# Shaping a nanobody against an Acinetobacter GAD-like domain

The target is a GAD-like domain-containing protein from Acinetobacter, and the sequence used here may be just one domain of it. The site combines a positively charged stretch of helix, an acidic loop and several hydrophobic side chains.

Target sequence: MRKECIEIVIEEFGEPTHVHPTTEAILDKYTNILPSIIIDIWRHEGFCQFQNGLYYIVNPDEWQDVVDVWMENTPFEQLGKFYALARNAFGCIYIYNPDTGTKLTIDTILRTISGSIKGYFTEKEREITISGLFAMISKKRVEFEIDDKPIFKKAVKKLGPLGWYEMYAFEPAFALIGDAALTMDNLVKVDARVHMLLLRDLIDQPKIWSFNIEEDLKRIGTSLAEIAEKHRP

The binder is a nanobody of 117 residues, with binding loops called CDR1, CDR2 and CDR3. Numbering runs sequentially along each chain and follows no antibody scheme.

Starting nanobody: DVQLVESGGGVVQPGGSLRLSCVASGYDSEIHTMGWYRQAPGKEREKVAHINFRGIKSYADSAKGRFTISRDESKNTVYLQMNSLRPEDTAAYYCRATYLDDDNDYWGQGTLVTVSS

A model of the two together, with the target as the first chain:
Amino acid sequence: MRKECIEIVIEEFGEPTHVHPTTEAILDKYTNILPSIIIDIWRHEGFCQFQNGLYYIVNPDEWQDVVDVWMENTPFEQLGKFYALARNAFGCIYIYNPDTGTKLTIDTILRTISGSIKGYFTEKEREITISGLFAMISKKRVEFEIDDKPIFKKAVKKLGPLGWYEMYAFEPAFALIGDAALTMDNLVKVDARVHMLLLRDLIDQPKIWSFNIEEDLKRIGTSLAEIAEKHRP
Amino acid sequence: DVQLVESGGGVVQPGGSLRLSCVASGYDSEIHTMGWYRQAPGKEREKVAHINFRGIKSYADSAKGRFTISRDESKNTVYLQMNSLRPEDTAAYYCRATYLDDDNDYWGQGTLVTVSS
Repeated sequence: MRKECIEIVIEEFGEPTHVHPTTEAILDKYTNILPSIIIDIWRHEGFCQFQNGLYYIVNPDEWQDVVDVWMENTPFEQLGKFYALARNAFGCIYIYNPDTGTKLTIDTILRTISGSIKGYFTEKEREITISGLFAMISKKRVEFEIDDKPIFKKAVKKLGPLGWYEMYAFEPAFALIGDAALTMDNLVKVDARVHMLLLRDLIDQPKIWSFNIEEDLKRIGTSLAEIAEKHRP
Repeated sequence: DVQLVESGGGVVQPGGSLRLSCVASGYDSEIHTMGWYRQAPGKEREKVAHINFRGIKSYADSAKGRFTISRDESKNTVYLQMNSLRPEDTAAYYCRATYLDDDNDYWGQGTLVTVSS
């Protein structure tokens, strides 16, 4: 019943510190949009907070406006819609595109988007991709480090644990003053959705590592034209 | 086989500049942290600068303001720009890397920096 990838998450992060059960409405909405493994995870686990806010399994409906704003006018926009599946305490959102199997990370504090196009199109390949998204998330990957040291425990001690819609962030923002923002003295606890929209508004474009979307799609046996045809009315 | 290959060391006068490079290869996993340590004769190895996979930089106090760490888009090559060099910067400089799916530290063979008149 519990997916093996979730057992790995539990081994890494412990049992959830808070759970929001899913509803049939949410499951019905996404049944024909996202791979069945995601639906099964939500049905069994709900949406989860781990370690008082270090890592979350999220409801895409609650994060879609943030994701859409951060993806707007990026090369990835042509791949279709991305859905939030997870987030961390420090403004990262882990997103997935079901049309190509693309997994990306939006890092709202450092204003970057990173990831890769994998080309997983069969149902088994989509299960592997989603299983990897959850199972490869480690404390190293979700933590924020200052002076090579993770700061989550210090953040909790200074500011208290995170609520369901909260994150730790830096004020003034990294987008305004660069590396000087990244100190414990600047650390604050904020509403994540409001703050991530604010952070997007501070920049023209997120920094994106070099991608050649068309070359990557060709490598995995598809094209922008084929993706566009799937979405033709 | 993980390999870290340093270059750019040499002899400079006080106040001079050097740029070190380190190229990592031989591992398919994502790098967690890359950077530089140094060891002067008779002293313990000490951190100089690191950059992690998110792009967060970290400097020892002795390096702040004079040294700059950066990396290329592949994230497999890091650079250390060393300006305003002092005799106390004389050391062997070692590249270090760690990986997200591994608990091991990987080290290069080192490149010698000598700051002397």

At the start, the binder's CDR1 and CDR3 gather around target Lys140 and Arg141. CDR2 reaches from Arg141 to the target's Asp107, Phe144 and Asp148, while framework residues meet target Asp148 and Trp209.

All structures and effects described here come from computation, and none has been measured in an experiment. Each variant carries one substitution and is compared with the baseline, the best design up to that point.

## The helix bearing Lys140 and Arg141

Problem: What happens when F53H puts a polar ring into CDR2?

Solution: F53H is predicted to be tolerated, with no real gain, so the baseline stays. Binder Phe53 packs against target Arg141. Histidine keeps that packing and adds a hydrogen bond to the arginine's backbone. Both side chains are flat rings, a shape that suits arginine, which may explain why they perform alike.

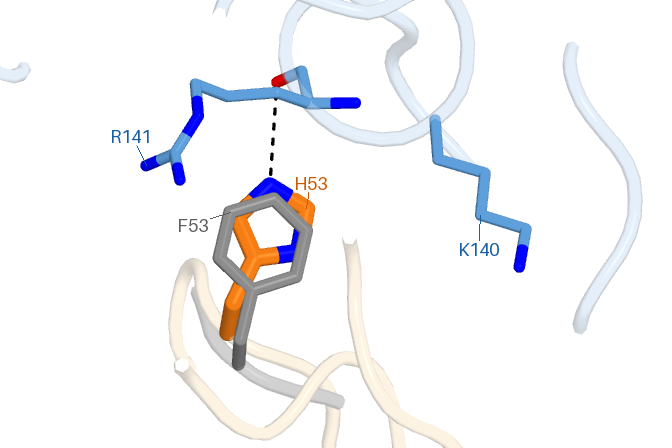
F53H beside target Lys140 and Arg141, with the old side chain in gray, the new one in orange and target residues in blue. In every panel, a dashed line is a polar contact in that particular model; a bond that most other predictions lack is treated as absent in the text.

Problem: How does L100F, which makes a CDR3 side chain aromatic, affect the design?

Solution: The substitution is predicted to be advantageous, and Phe100 joins the baseline. Like leucine, it packs on target Lys140 and Arg141, but its broader face may cover their long carbon chains better. Elsewhere, binder Lys57 gains a salt bridge to target Asp179, while binder Asp102 loses its backbone hydrogen bond to Lys140 and Asp103 its salt bridge to the same residue. The benefit could come from the ring itself or from this rearrangement.

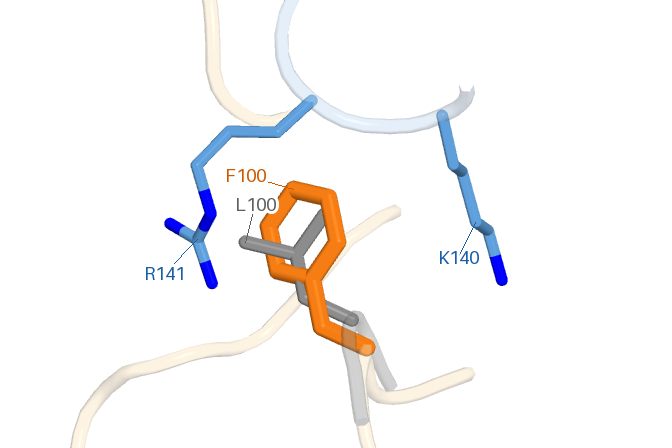
L100F shown with target Lys140 and Arg141.

Problem: What does F53L do by replacing a ring with a branched side chain?

Solution: F53L is predicted to be severely damaging and is dropped. Phe53 rests on target Arg141, but with leucine there, the nanobody cannot be placed on the target with any confidence. Since histidine serves and leucine does not, ring shape seems to matter more here than hydrophobicity.

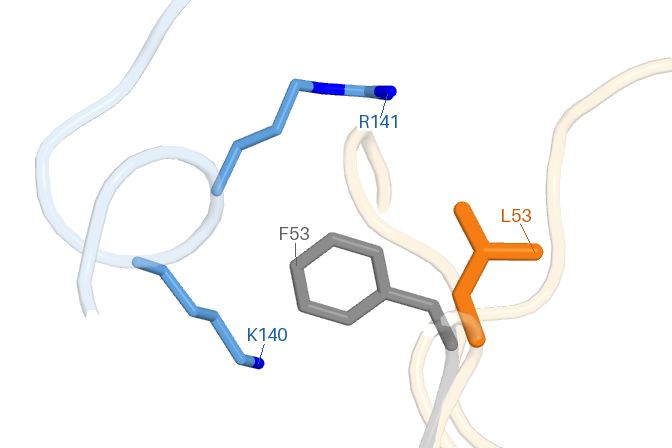
F53L shown with target Lys140 and Arg141.

## The hydrophobic patch and the Lys140 and Arg141 surface

Problem: What follows when I56V shortens a CDR2 side chain by one carbon?

Solution: This variant is predicted to be advantageous and becomes the baseline. In the previous baseline, Ile56 packs on target Leu110 and Phe144. Valine keeps Phe144 and touches Leu182 in place of Leu110. The smaller side chain may settle more comfortably into this hydrophobic patch, though the contacts alone do not establish why it does better.

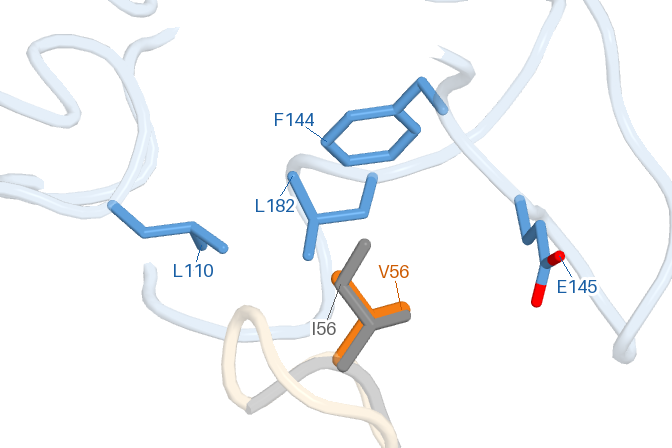
I56V among target Leu110, Phe144, Glu145 and Leu182.

Problem: How does the interface respond to H32Y in CDR1?

Solution: H32Y is predicted to be roughly neutral, and histidine stays. Either residue packs on target Lys140 and hydrogen bonds to target Glu145, as a ring with a polar group can. Binder Ser58 also gains a hydrogen bond to target Asp148, with no evident overall benefit.

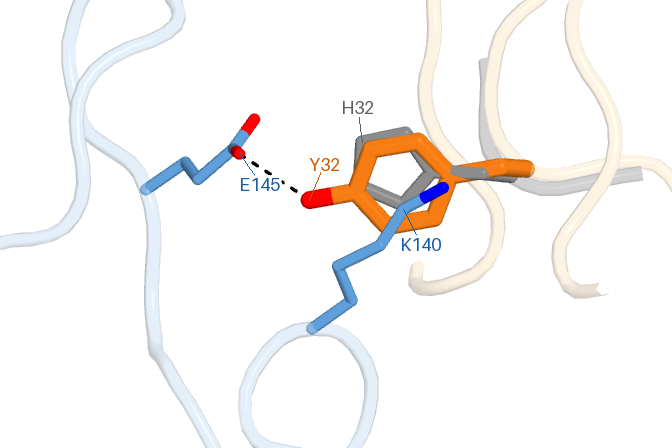
H32Y shown with target Lys140 and Glu145.

Problem: What is the effect of F53V, which puts a short, branched side chain in CDR2?

Solution: The predicted effect is severely damaging, so Phe53 is retained. Whereas phenylalanine packs on target Arg141, valine holds no stable contact with the target. It is probably too short to reach, and like leucine it has no flat face to offer.

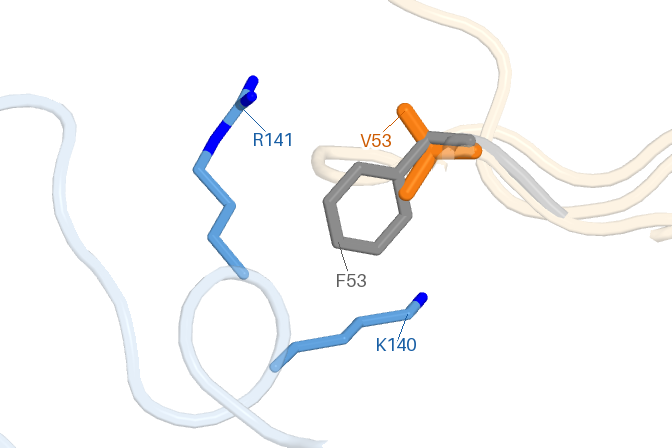
F53V near target Lys140 and Arg141.

Problem: What does F100Y do by adding a hydroxyl to the CDR3 ring?

Solution: F100Y is predicted to be strongly damaging and is not kept. Tyrosine still packs on target Lys140 and Arg141, but binder Phe53 loses its contact with Arg141. Leucine and phenylalanine both work here, so the hydroxyl is the likely cause. It may need room or a polar partner that this spot lacks, shifting the binder enough to unseat Phe53.

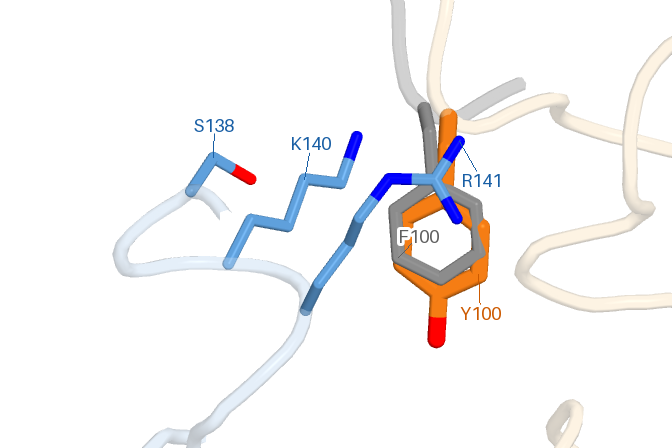
F100Y shown with target Ser138, Lys140 and Arg141.

## The acidic loop at Glu145 and Asp148

Problem: How does the design fare when T33Y enlarges a CDR1 residue?

Solution: T33Y is predicted to be tolerated but no better, leaving the baseline unchanged. Thr33 only grazes target Glu145, whereas tyrosine hydrogen bonds to it and packs on both Glu145 and Asp148. Binder Asn52 and Ser58 gain hydrogen bonds to Glu145 and Asp148, respectively, and binder Asp101 forms a salt bridge with target Arg141. These additions may simply replace bonds the same groups would make with water, so more contacts need not mean a better design.

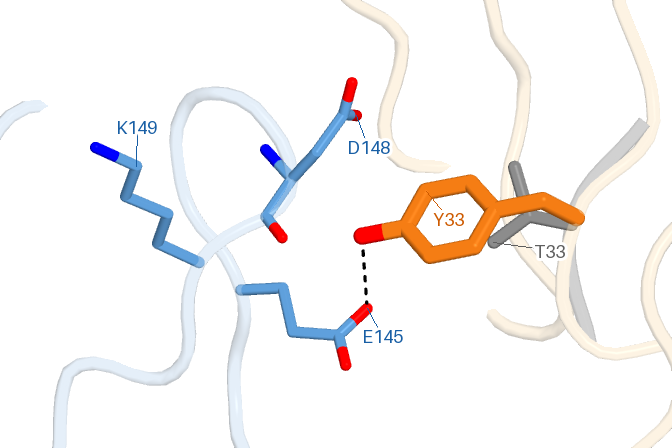
T33Y shown with target Glu145, Asp148 and Lys149.

Problem: What comes of H50N, which exchanges a CDR2 ring for a small amide?

Solution: H50N is predicted to be advantageous and is carried forward. Asparagine, like histidine, packs on target Asp148 and hydrogen bonds to it, so the visible differences lie elsewhere. Binder Ser58 gains a hydrogen bond to Asp148 and Arg54 now packs on target Cys92, while His32 loses its bond to target Glu145. A more compact donor may let CDR2 sit better against the target. The Ser58 bond is unlikely to be the whole explanation, since it also appears in the neutral H32Y and T33Y variants.

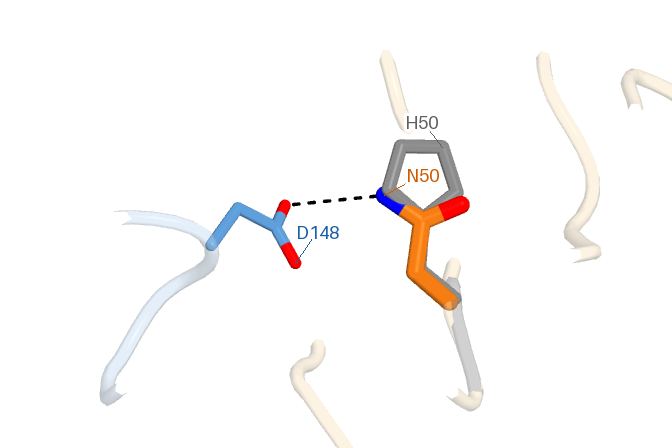
H50N beside target Asp148.

Problem: What happens when N52F places a large hydrophobic ring by the acidic loop?

Solution: This substitution is predicted to be damaging, and Asn52 stays. Asparagine makes only a glancing contact with target Glu145. Phenylalanine packs against it, and binder His32 recovers its hydrogen bond to the same glutamate. The ring may shield the carboxylate from water without offering a bond in return, or the loop may depend on asparagine for its shape.

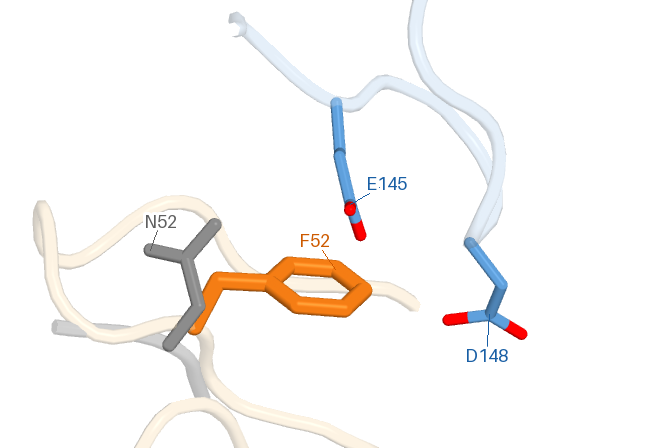
N52F shown with target Glu145 and Asp148.

## The CDR2 face, from Arg141 to Asp148

Problem: How does F53M, with its long, flexible side chain, compare with the baseline?

Solution: F53M is predicted to be damaging, though less so than leucine or valine, and is set aside. Methionine only brushes target Arg141, where phenylalanine packs against it. Binder His32 regains its bond to target Glu145 and Arg54 picks up packing on target Phe90, but these do not compensate. The result again suggests that position 53 needs a ring.

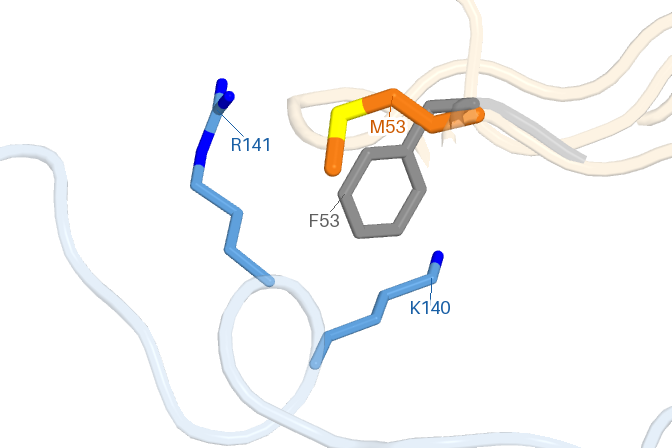
F53M shown with target Lys140 and Arg141.

Problem: What does N52S do by shrinking a polar CDR2 residue?

Solution: The variant is predicted to be damaging, so the baseline holds. Serine, like asparagine, scarcely reaches target Glu145, but neighboring Phe53 loses its packing on target Arg141. This happens alongside gains: binder His32 bonds to Glu145, Arg54 packs on target Phe90 and Asp103 forms a salt bridge with target Lys140. With both a larger and a smaller replacement doing worse, Asn52 may help mainly by shaping CDR2.

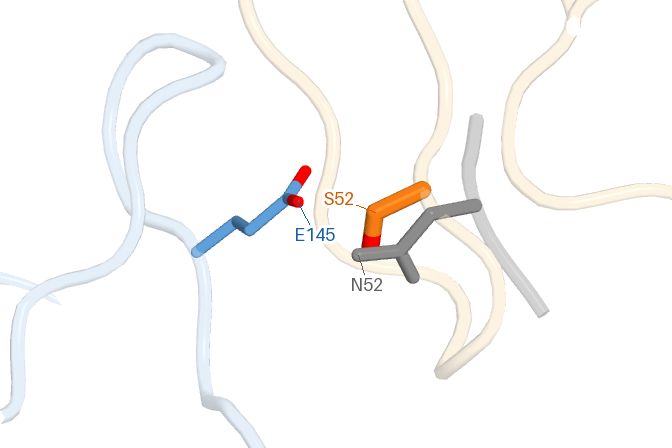
N52S beside target Glu145.

Problem: What is the result of R54Y, which swaps a positive charge for an aromatic ring?

Solution: R54Y is predicted to be severely damaging and is discarded. Arg54 forms a salt bridge with target Asp107, hydrogen bonds to the backbone of Phe90, and packs on Cys92 and Phe144. Tyrosine gives all this up for a hydrogen bond to the backbone of target Arg141. Binder Phe53 also loses Arg141, and Lys57 loses target Asp179. Arginine's reach and charge appear to anchor the whole loop.

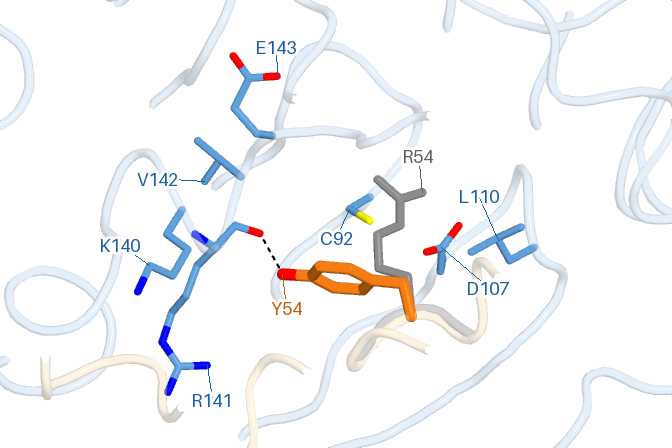
R54Y shown with target Cys92, Asp107, Leu110 and the stretch from Lys140 to Glu143.

Problem: How does S58N, which enlarges a polar CDR2 side chain, affect the design?

Solution: S58N is predicted to be damaging, and serine remains. Ser58 packs on target Asp147 and hydrogen bonds to Asp148. Asparagine keeps the bond but loses the packing, and binder Asn50 no longer packs on Asp148. The larger amide may hold the acidic loop a little farther away.

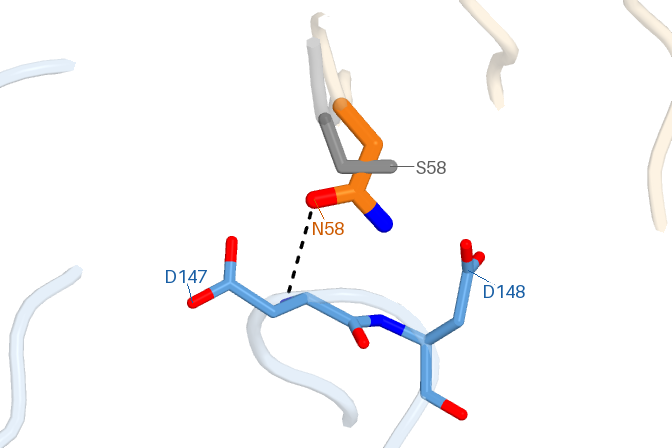
S58N shown with target Asp147 and Asp148.

## What this target wants from a binder

The best design carries H50N/I56V/L100F. It is predicted to be far better than the starting nanobody, and its interface is modelled with confidence.

Final nanobody: DVQLVESGGGVVQPGGSLRLSCVASGYDSEIHTMGWYRQAPGKEREKVANINFRGVKSYADSAKGRFTISRDESKNTVYLQMNSLRPEDTAAYYCRATYFDDDNDYWGQGTLVTVSS

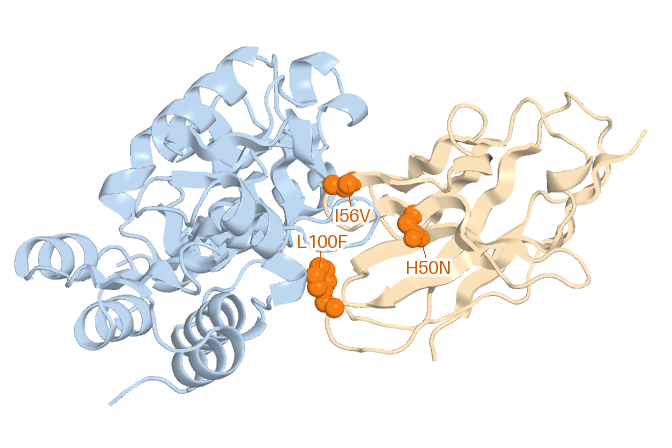
The final complex, with the target in pale blue, the binder in pale orange and the side chains that differ from the start as orange spheres.

The predictions favor rings against target Lys140 and Arg141: phenylalanine or histidine at binder position 53, phenylalanine at 100, and histidine or tyrosine at 32. They also favor arginine at 54 to reach target Asp107, and a compact valine at 56 against Phe144 and Leu182. Near the acidic loop, the preferred residues are small and polar, with Asn50 and Ser58 bonding to Asp148 and Asn52 apparently supporting CDR2.

Other binder residues contribute in the final model, although their importance is untested. Glu30, Lys47 and Lys57 form salt bridges with target Arg141, Asp148 and Asp179, respectively. Tyr99 makes a backbone hydrogen bond with Lys140, and Lys75 packs on Trp209.

The predictions argue against leucine, valine or methionine at 53, tyrosine at 54 or 100, phenylalanine or serine at 52, and asparagine at 58. Every variant that loses the packing of position 53 on Arg141 does worse, while added contacts with Glu145 bring no predicted gain.